The target was a BRCT domain-containing protein from Actinopolyspora.

Target sequence: MYFNGTTILLIGGSAELEKFREWARRSGFRLAGRVGPEVRYVIADEDVLDGSCTPEQGRMLARARGSGLECLSPATGQSCLRMLLEGRTPEVGRSGTVLTGGR

Starting nanobody, numbered sequentially along the chain: ELQLVESGGGLVQAGGSLTVSCAASGRTSSIALMGWSRQAPGKERELVAGILTNGVATYADTVKGRFTISRDNAKNTLYLQMNSLKPEDTAMYYCAAVLELSRSSPKDYWGQGTQVTVSG

Folding the sequences together gives this model.
Amino acid sequence: MYFNGTTILLIGGSAELEKFREWARRSGFRLAGRVGPEVRYVIADEDVLDGSCTPEQGRMLARARGSGLECLSPATGQSCLRMLLEGRTPEVGRSGTVLTGGR
Amino acid sequence: ELQLVESGGGLVQAGGSLTVSCAASGRTSSIALMGWSRQAPGKERELVAGILTNGVATYADTVKGRFTISRDNAKNTLYLQMNSLKPEDTAMYYCAAVLELSRSSPKDYWGQGTQVTVSG
């Protein structure tokens, strides 16, 4: 995956989304304020994903979903994109909490 | 708890093909990403391919054009079709998943791995 020029649509205004915005900018992503043909990923506040949002945010999310875009929370979006961008596990301690029933 | 079980590994001659599978069970409704990583002896684990729920896929440059990732969301099963295999593809192949957890940090899950060995 080439991340130069990859555009992420952000929906929301939470502190978590602002942290994602800073990480994404440092990682070389482009950020958009509205749905467009260049948008590849959507990161939306959990409140927006749950429907507790402004009418404008709701319309943006609905349009993004109607266009087939994956819509993720800031934390999950960062984990997924970090895995895809960096080729590393997001968490090195593949601890028994996630991989084994019998360790 | 999400469980991932890989299968389909084995010995194959260079130039050959092999499909590995990963069955997901348990808390599968929140899987945002599934993927394959591999680790050869003495090397760091590397991402091979990843796929989002909507089918958007990403590949490492070393496998692009030879490998195809796909997922069957109804069966919660991930596949990696490997064609034109080379000895350098020899590795333990691990299935991975990232879960979306409402109001919680996401969790990463890994399987136990399935060995793929490519003889020259």

All structures and binding outcomes here were computed predictions, and none was measured.

## Step 1: A32N/T53R

A32N/T53R left predicted binding about where it was, so the starting design stayed. In the binder's CDR1, Ala32 had only grazed the target, whereas Asn32 lay against target Glu70 and Leu72 and hydrogen-bonded to the glutamate. Arg53 in CDR2 turned a faint contact with Glu70 into a salt bridge. Binder Asn54, however, lost its backbone hydrogen bond to Glu70, which may have offset the gains.

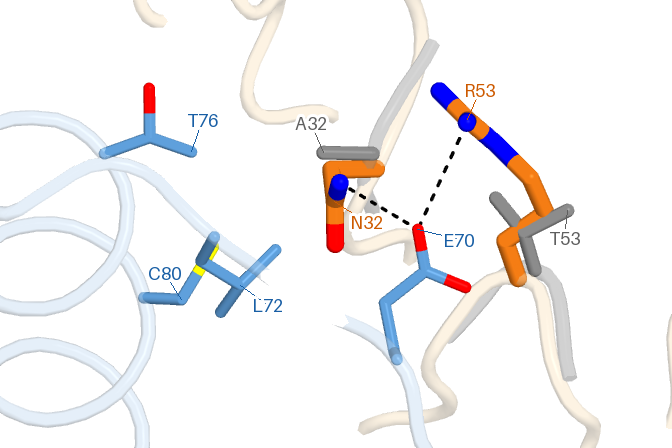
A32N/T53R beside target Glu70, Leu72, Thr76 and Cys80, with old side chains gray, new ones orange and target residues blue. Only one of the repeated predictions is pictured each time, with dashes for its possible hydrogen bonds; only those that persist from model to model count as bonds in the text.

## Step 2: N54G/D108Y

With N54G/D108Y, predicted binding was stronger, and this became the best design so far. In CDR3, Asp108 had rested on target Pro90. Tyr108 kept that contact, reached Met83 and hydrogen-bonded to Ser79, a setting well suited to a ring with a polar tip. Gly54 gave up the asparagine's hydrogen bonds to target Gly68 and Glu70. The tyrosine seemed the likelier contributor, although the two changes were not separated.

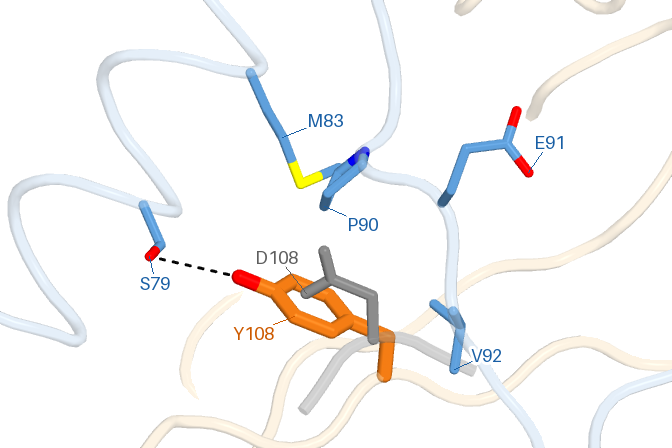
D108Y with target Ser79, Met83 and Pro90.

## Step 3: T53R/Y59Q

T53R/Y59Q ranked level with the best design so far and was not kept. Arg53 again added a salt bridge to target Glu70, while binder position 59 exchanged a glancing contact with target Tyr2 for one with Met1. The nanobody moved on the target, and its Glu100 lost a hydrogen bond to target Thr76. In neither pairing had the Arg53 salt bridge brought a net gain.

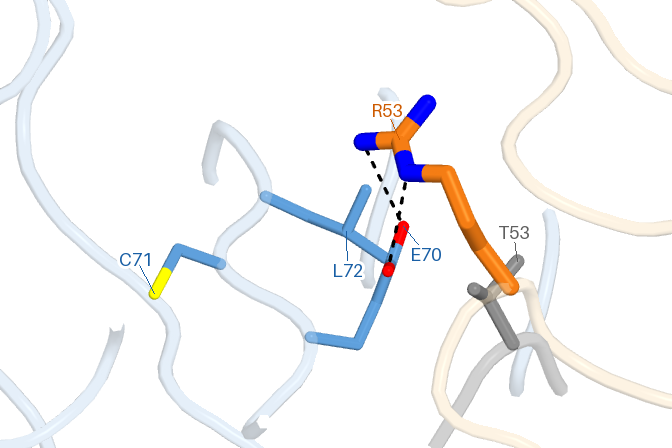
T53R near target Glu70, Cys71 and Leu72.

## Step 4: L33V

L33V was predicted to diminish binding sharply and was discarded. Leu33 in CDR1 had sat against target Cys80 and Leu84, on a hydrophobic helical surface. The valine variant could not be placed reliably, so its contacts were unknown. Perhaps the shorter, branched side chain could no longer reach that surface.

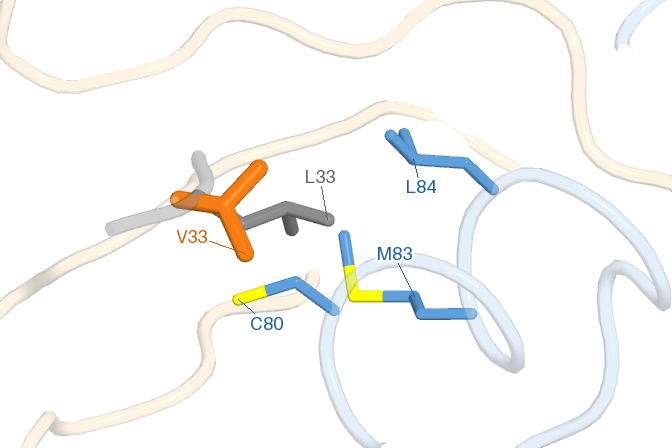
L33V with target Cys80, Met83 and Leu84.

## Step 5: L33F/K107E

L33F/K107E was expected to enhance affinity, and both changes were carried forward. Phe33 retained the leucine's contacts with target Cys80 and Leu84 and added Met83. In CDR3, position 107 remained peripheral, brushing target Thr97 instead of Ser95, and elsewhere binder Thr58 came against target Leu84. Fuller coverage of the helix by the ring would fit the valine result, but Glu107 could also have contributed.

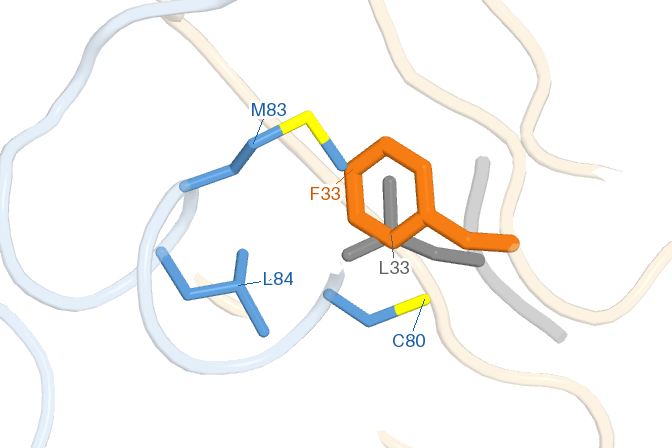
L33F with target Cys80, Met83 and Leu84.

## Step 6: L52I

L52I ranked higher and became the best design so far. In CDR2, Ile52 met the same target residues as the leucine had: Tyr41, Cys80, Leu81 and Leu84. Farther away, framework Trp110 gained a contact with target Ser95. The unchanged local partners did not explain the gain, though isoleucine's branching may have fitted this hydrophobic patch more closely.

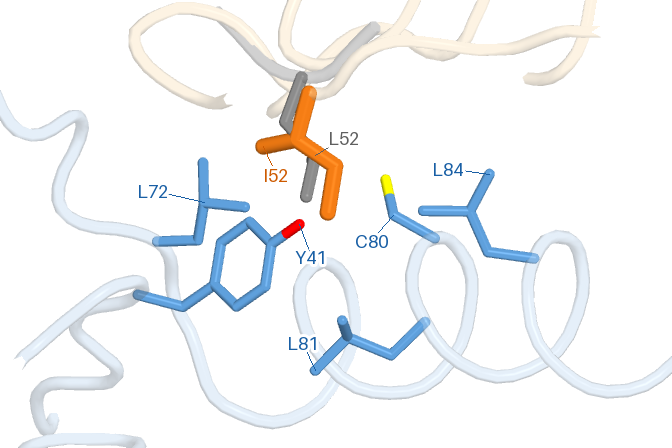
L52I among target Tyr41, Cys80, Leu81 and Leu84.

## Step 7: V98H/E100T

Predicted binding was much weaker with V98H/E100T, and this CDR3 pair was dropped. His98 kept the valine's contacts with target Cys80 and Met83, reached Thr76 and hydrogen-bonded to Ser79. Thr100 only skimmed target Thr76, losing the glutamate's hydrogen bonds to it and to Ser73. Either that loss or the cost of placing a larger, polar ring against hydrophobic residues could have hurt.

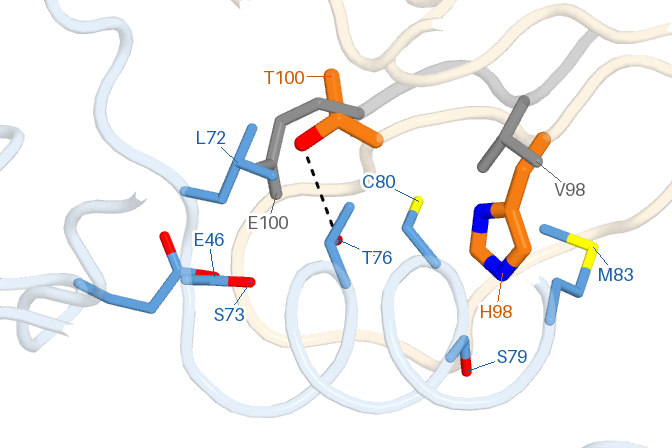
V98H/E100T with target Ser73, Thr76, Ser79, Cys80 and Met83.

## Step 8: L99S

L99S was expected to reduce affinity and was not retained. Leu99 in CDR3 had hardly reached target Thr76, and Ser99 made no consistent contact. Other parts of the binder responded: Arg103 gained contacts with target Leu49 and Ser73, while Gln3 and Ala32 lost theirs with target Gly96 and Leu72. The leucine may therefore have helped shape the loop.

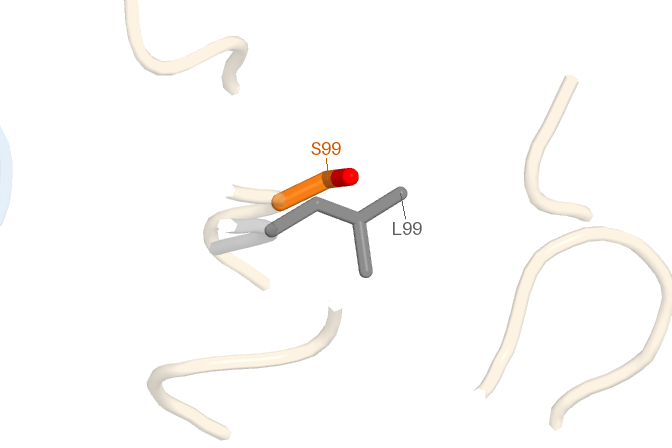
L99S, with no target residue near enough to be drawn.

## Step 9: Y59W/Y108E

Y59W/Y108E ranked far lower and was set aside. Binder Tyr108 had engaged target Ser79, Met83 and Pro90 and made a main-chain hydrogen bond with Arg94, but Glu108 held only Met83. Trp59, like the tyrosine before it, scarcely met the target, and the nanobody settled into a different position. A carboxylate was plausibly a poor match for this largely nonpolar site, though Trp59 could have shared the blame.

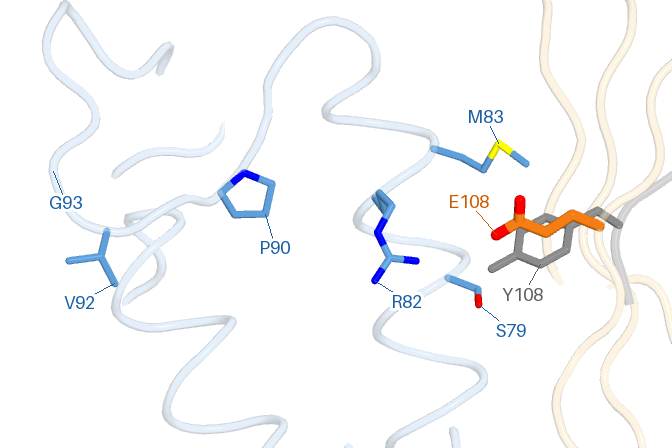
Y108E near target Ser79, Arg82, Met83 and Pro90.

## Step 10: E100R/S102K

E100R/S102K made no appreciable difference to predicted binding, so the best design so far stood. Binder Glu100 had been close to the like-charged target Glu46. Arg100 removed that pairing, stayed against target Thr76 and formed a salt bridge with Glu70, but forfeited the hydrogen bonds to Ser73 and Thr76. Lys102, like the serine it replaced, made only marginal contact with target Glu46. Better charge matching may have balanced the lost bonds.

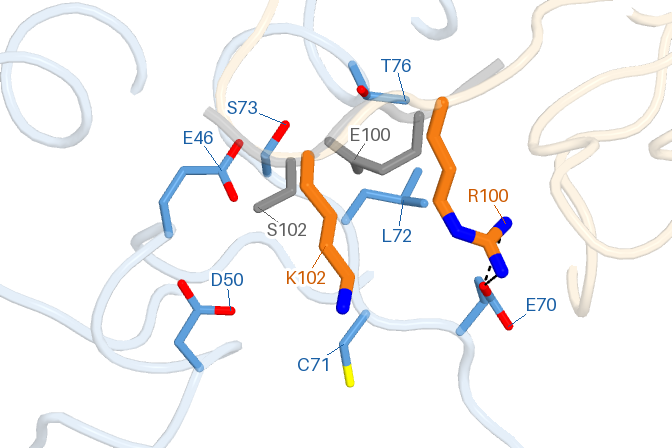
E100R/S102K with target Glu46, Asp50, Glu70, Ser73 and Thr76.

## Step 11: A32Y/V98F

A32Y/V98F was predicted to diminish binding greatly and was rejected. Binder Ala32 had lain against target Leu72, and binder Val98 against target Cys80 and Met83. No dependable arrangement of the complex emerged with the two aromatic replacements. Crowding was a reasonable guess, but it could not be assigned to either position.

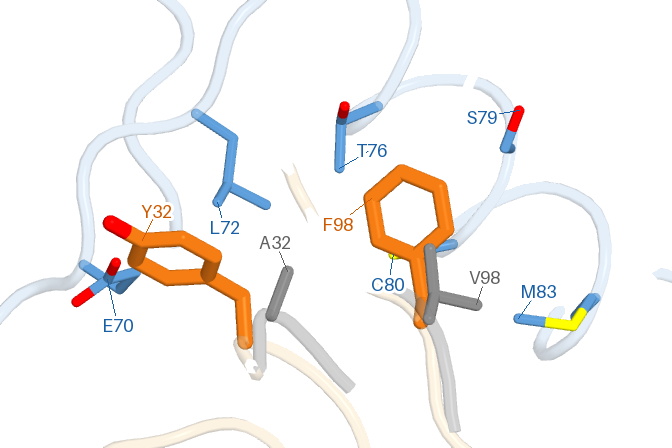
A32Y/V98F superimposed on the earlier design's pose, with target Leu72, Cys80 and Met83.

## Step 12: T58H/R103Y

T58H/R103Y gave weaker predicted binding and went no further. In CDR3, Arg103 had formed salt bridges with target Asp47 and Asp50. Tyr103 still lay on this acidic patch and hydrogen-bonded to Asp50, but carried no positive charge. In CDR2, His58 kept the threonine's contact with target Leu84, traded Met1 for Phe3 and hydrogen-bonded to Tyr41. The lost salt bridges offered the simplest explanation, without excluding a cost from His58.

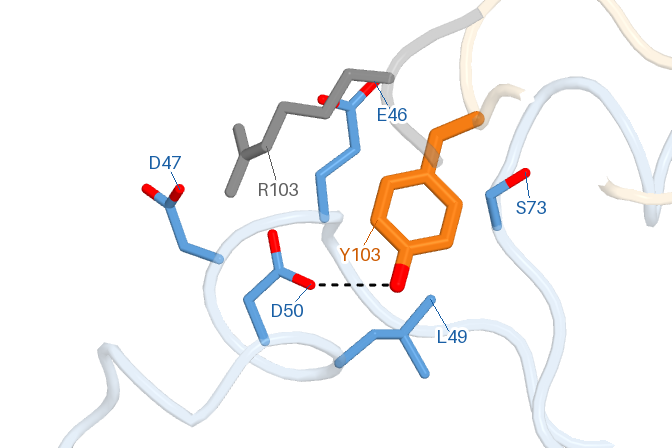
R103Y beside target Glu46, Asp47, Leu49, Asp50 and Ser73.

## Step 13: Y108H

Y108H was expected to reduce affinity substantially, and the tyrosine stayed. His108 preserved the hydrogen bonds to target Ser79 and Arg94 and the contacts with Met83 and Pro90. It no longer nestled against Ser79, and binder Gln3 lost touch with target Gly96. These modest differences hardly accounted for so large a drop; tyrosine's larger, less polar ring may have filled the site better.

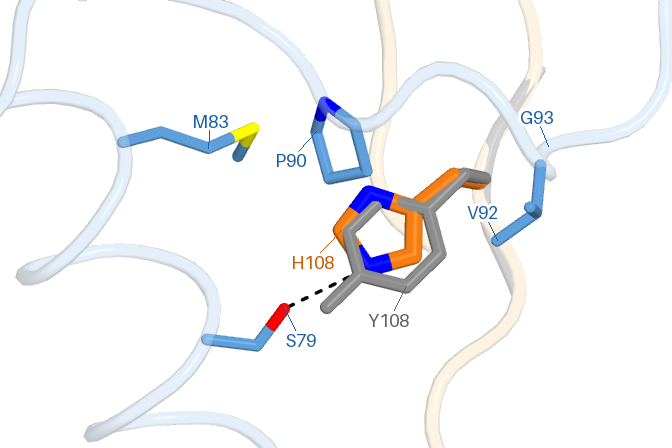
Y108H with target Ser79, Met83 and Pro90.

## Step 14: G50M/T58Q

The CDR2 pair G50M/T58Q ranked much lower and was abandoned. Met50 pressed against target Leu84, which the glycine had only approached, and Gln58 kept the threonine's contact with Leu84 but lost target Met1. Binder Phe33 and Leu47 both came away from Leu84. The methionine may have displaced side chains that already covered it well, though its effect was not isolated.

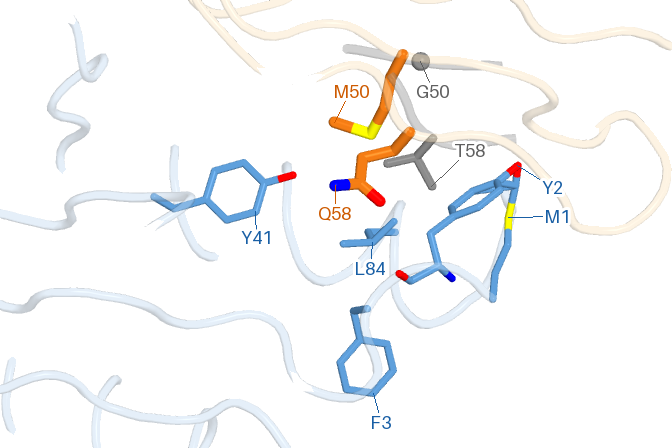
G50M/T58Q near target Met1, Phe3, Tyr41 and Leu84.

## Step 15: E100T

E100T alone was predicted to diminish binding and was not adopted. Thr100 touched and hydrogen-bonded to target Thr76 but lost the glutamate's bonds to Ser73, and binder Glu107 lost a salt bridge with target Arg94. Glutamate's reach apparently outweighed any repulsion from target Glu46. The drop was smaller than in step 7, suggesting that His98 had added a penalty of its own.

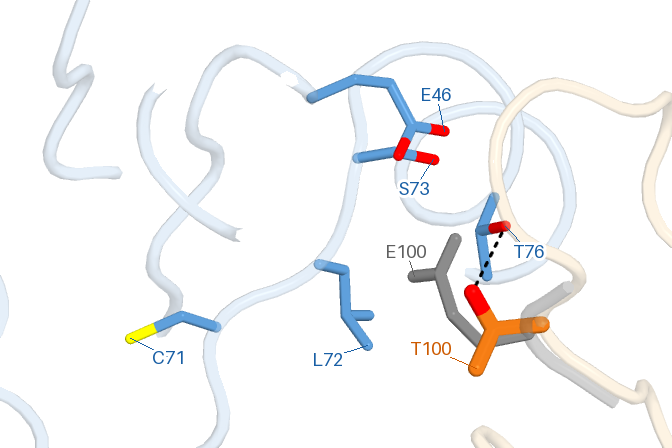
E100T with target Glu46, Ser73 and Thr76.

## Step 16: R103K

Predicted binding was weaker with R103K, so arginine was retained. Lys103 kept a backbone hydrogen bond to target Glu46, but lost the salt bridges with Asp47 and Asp50 along with the arginine's other contacts. Positive charge alone seemed insufficient, probably because the broad guanidinium group could engage neighboring carboxylates more readily than lysine's amine.

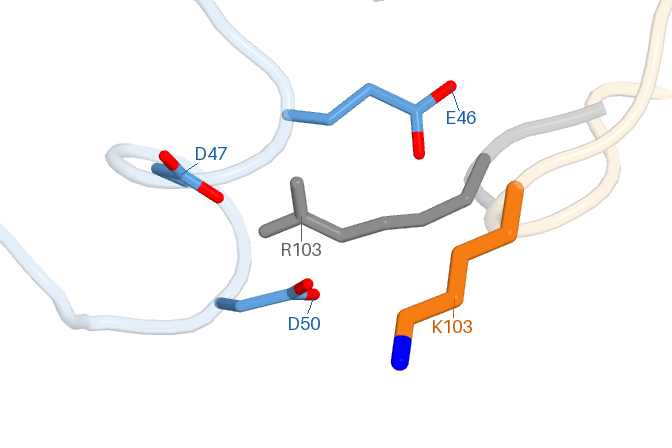
R103K beside target Glu46, Asp47 and Asp50.

## What the predictions favored

The best design overall came from step 6. It carried L33F/L52I/N54G/K107E/D108Y, ranked far higher than the start and had a confidently predicted interface.

Final sequence: ELQLVESGGGLVQAGGSLTVSCAASGRTSSIAFMGWSRQAPGKERELVAGIITGGVATYADTVKGRFTISRDNAKNTLYLQMNSLKPEDTAMYYCAAVLELSRSSPEYYWGQGTQVTVSG

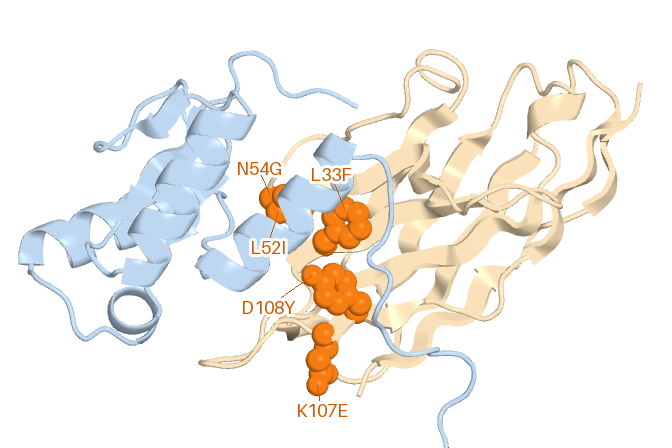
The final complex, with the target pale blue, the binder pale orange and side chains that differ from the start as orange spheres.

The predictions favored close hydrophobic coverage of target Cys80, Met83 and Leu84, supplied by an aromatic ring at binder position 33, isoleucine at 52, a compact Val98 and framework Leu47. Around this core they favored tyrosine at 108, against target Ser79, Met83 and Pro90, and arginine at 103 for target Asp47 and Asp50. Position 100 suited a long polar side chain, either glutamate or, alongside Lys102, arginine. Binder Leu99 was worth keeping despite its minimal contact.

The changes to avoid were smaller residues at binder positions 33, 99, 100 and 108, and lysine at 103. On the less certain evidence of paired changes, added bulk at 50 or 98 was also disfavored, and extra polar contacts with target Glu70 brought no net gain in predicted binding.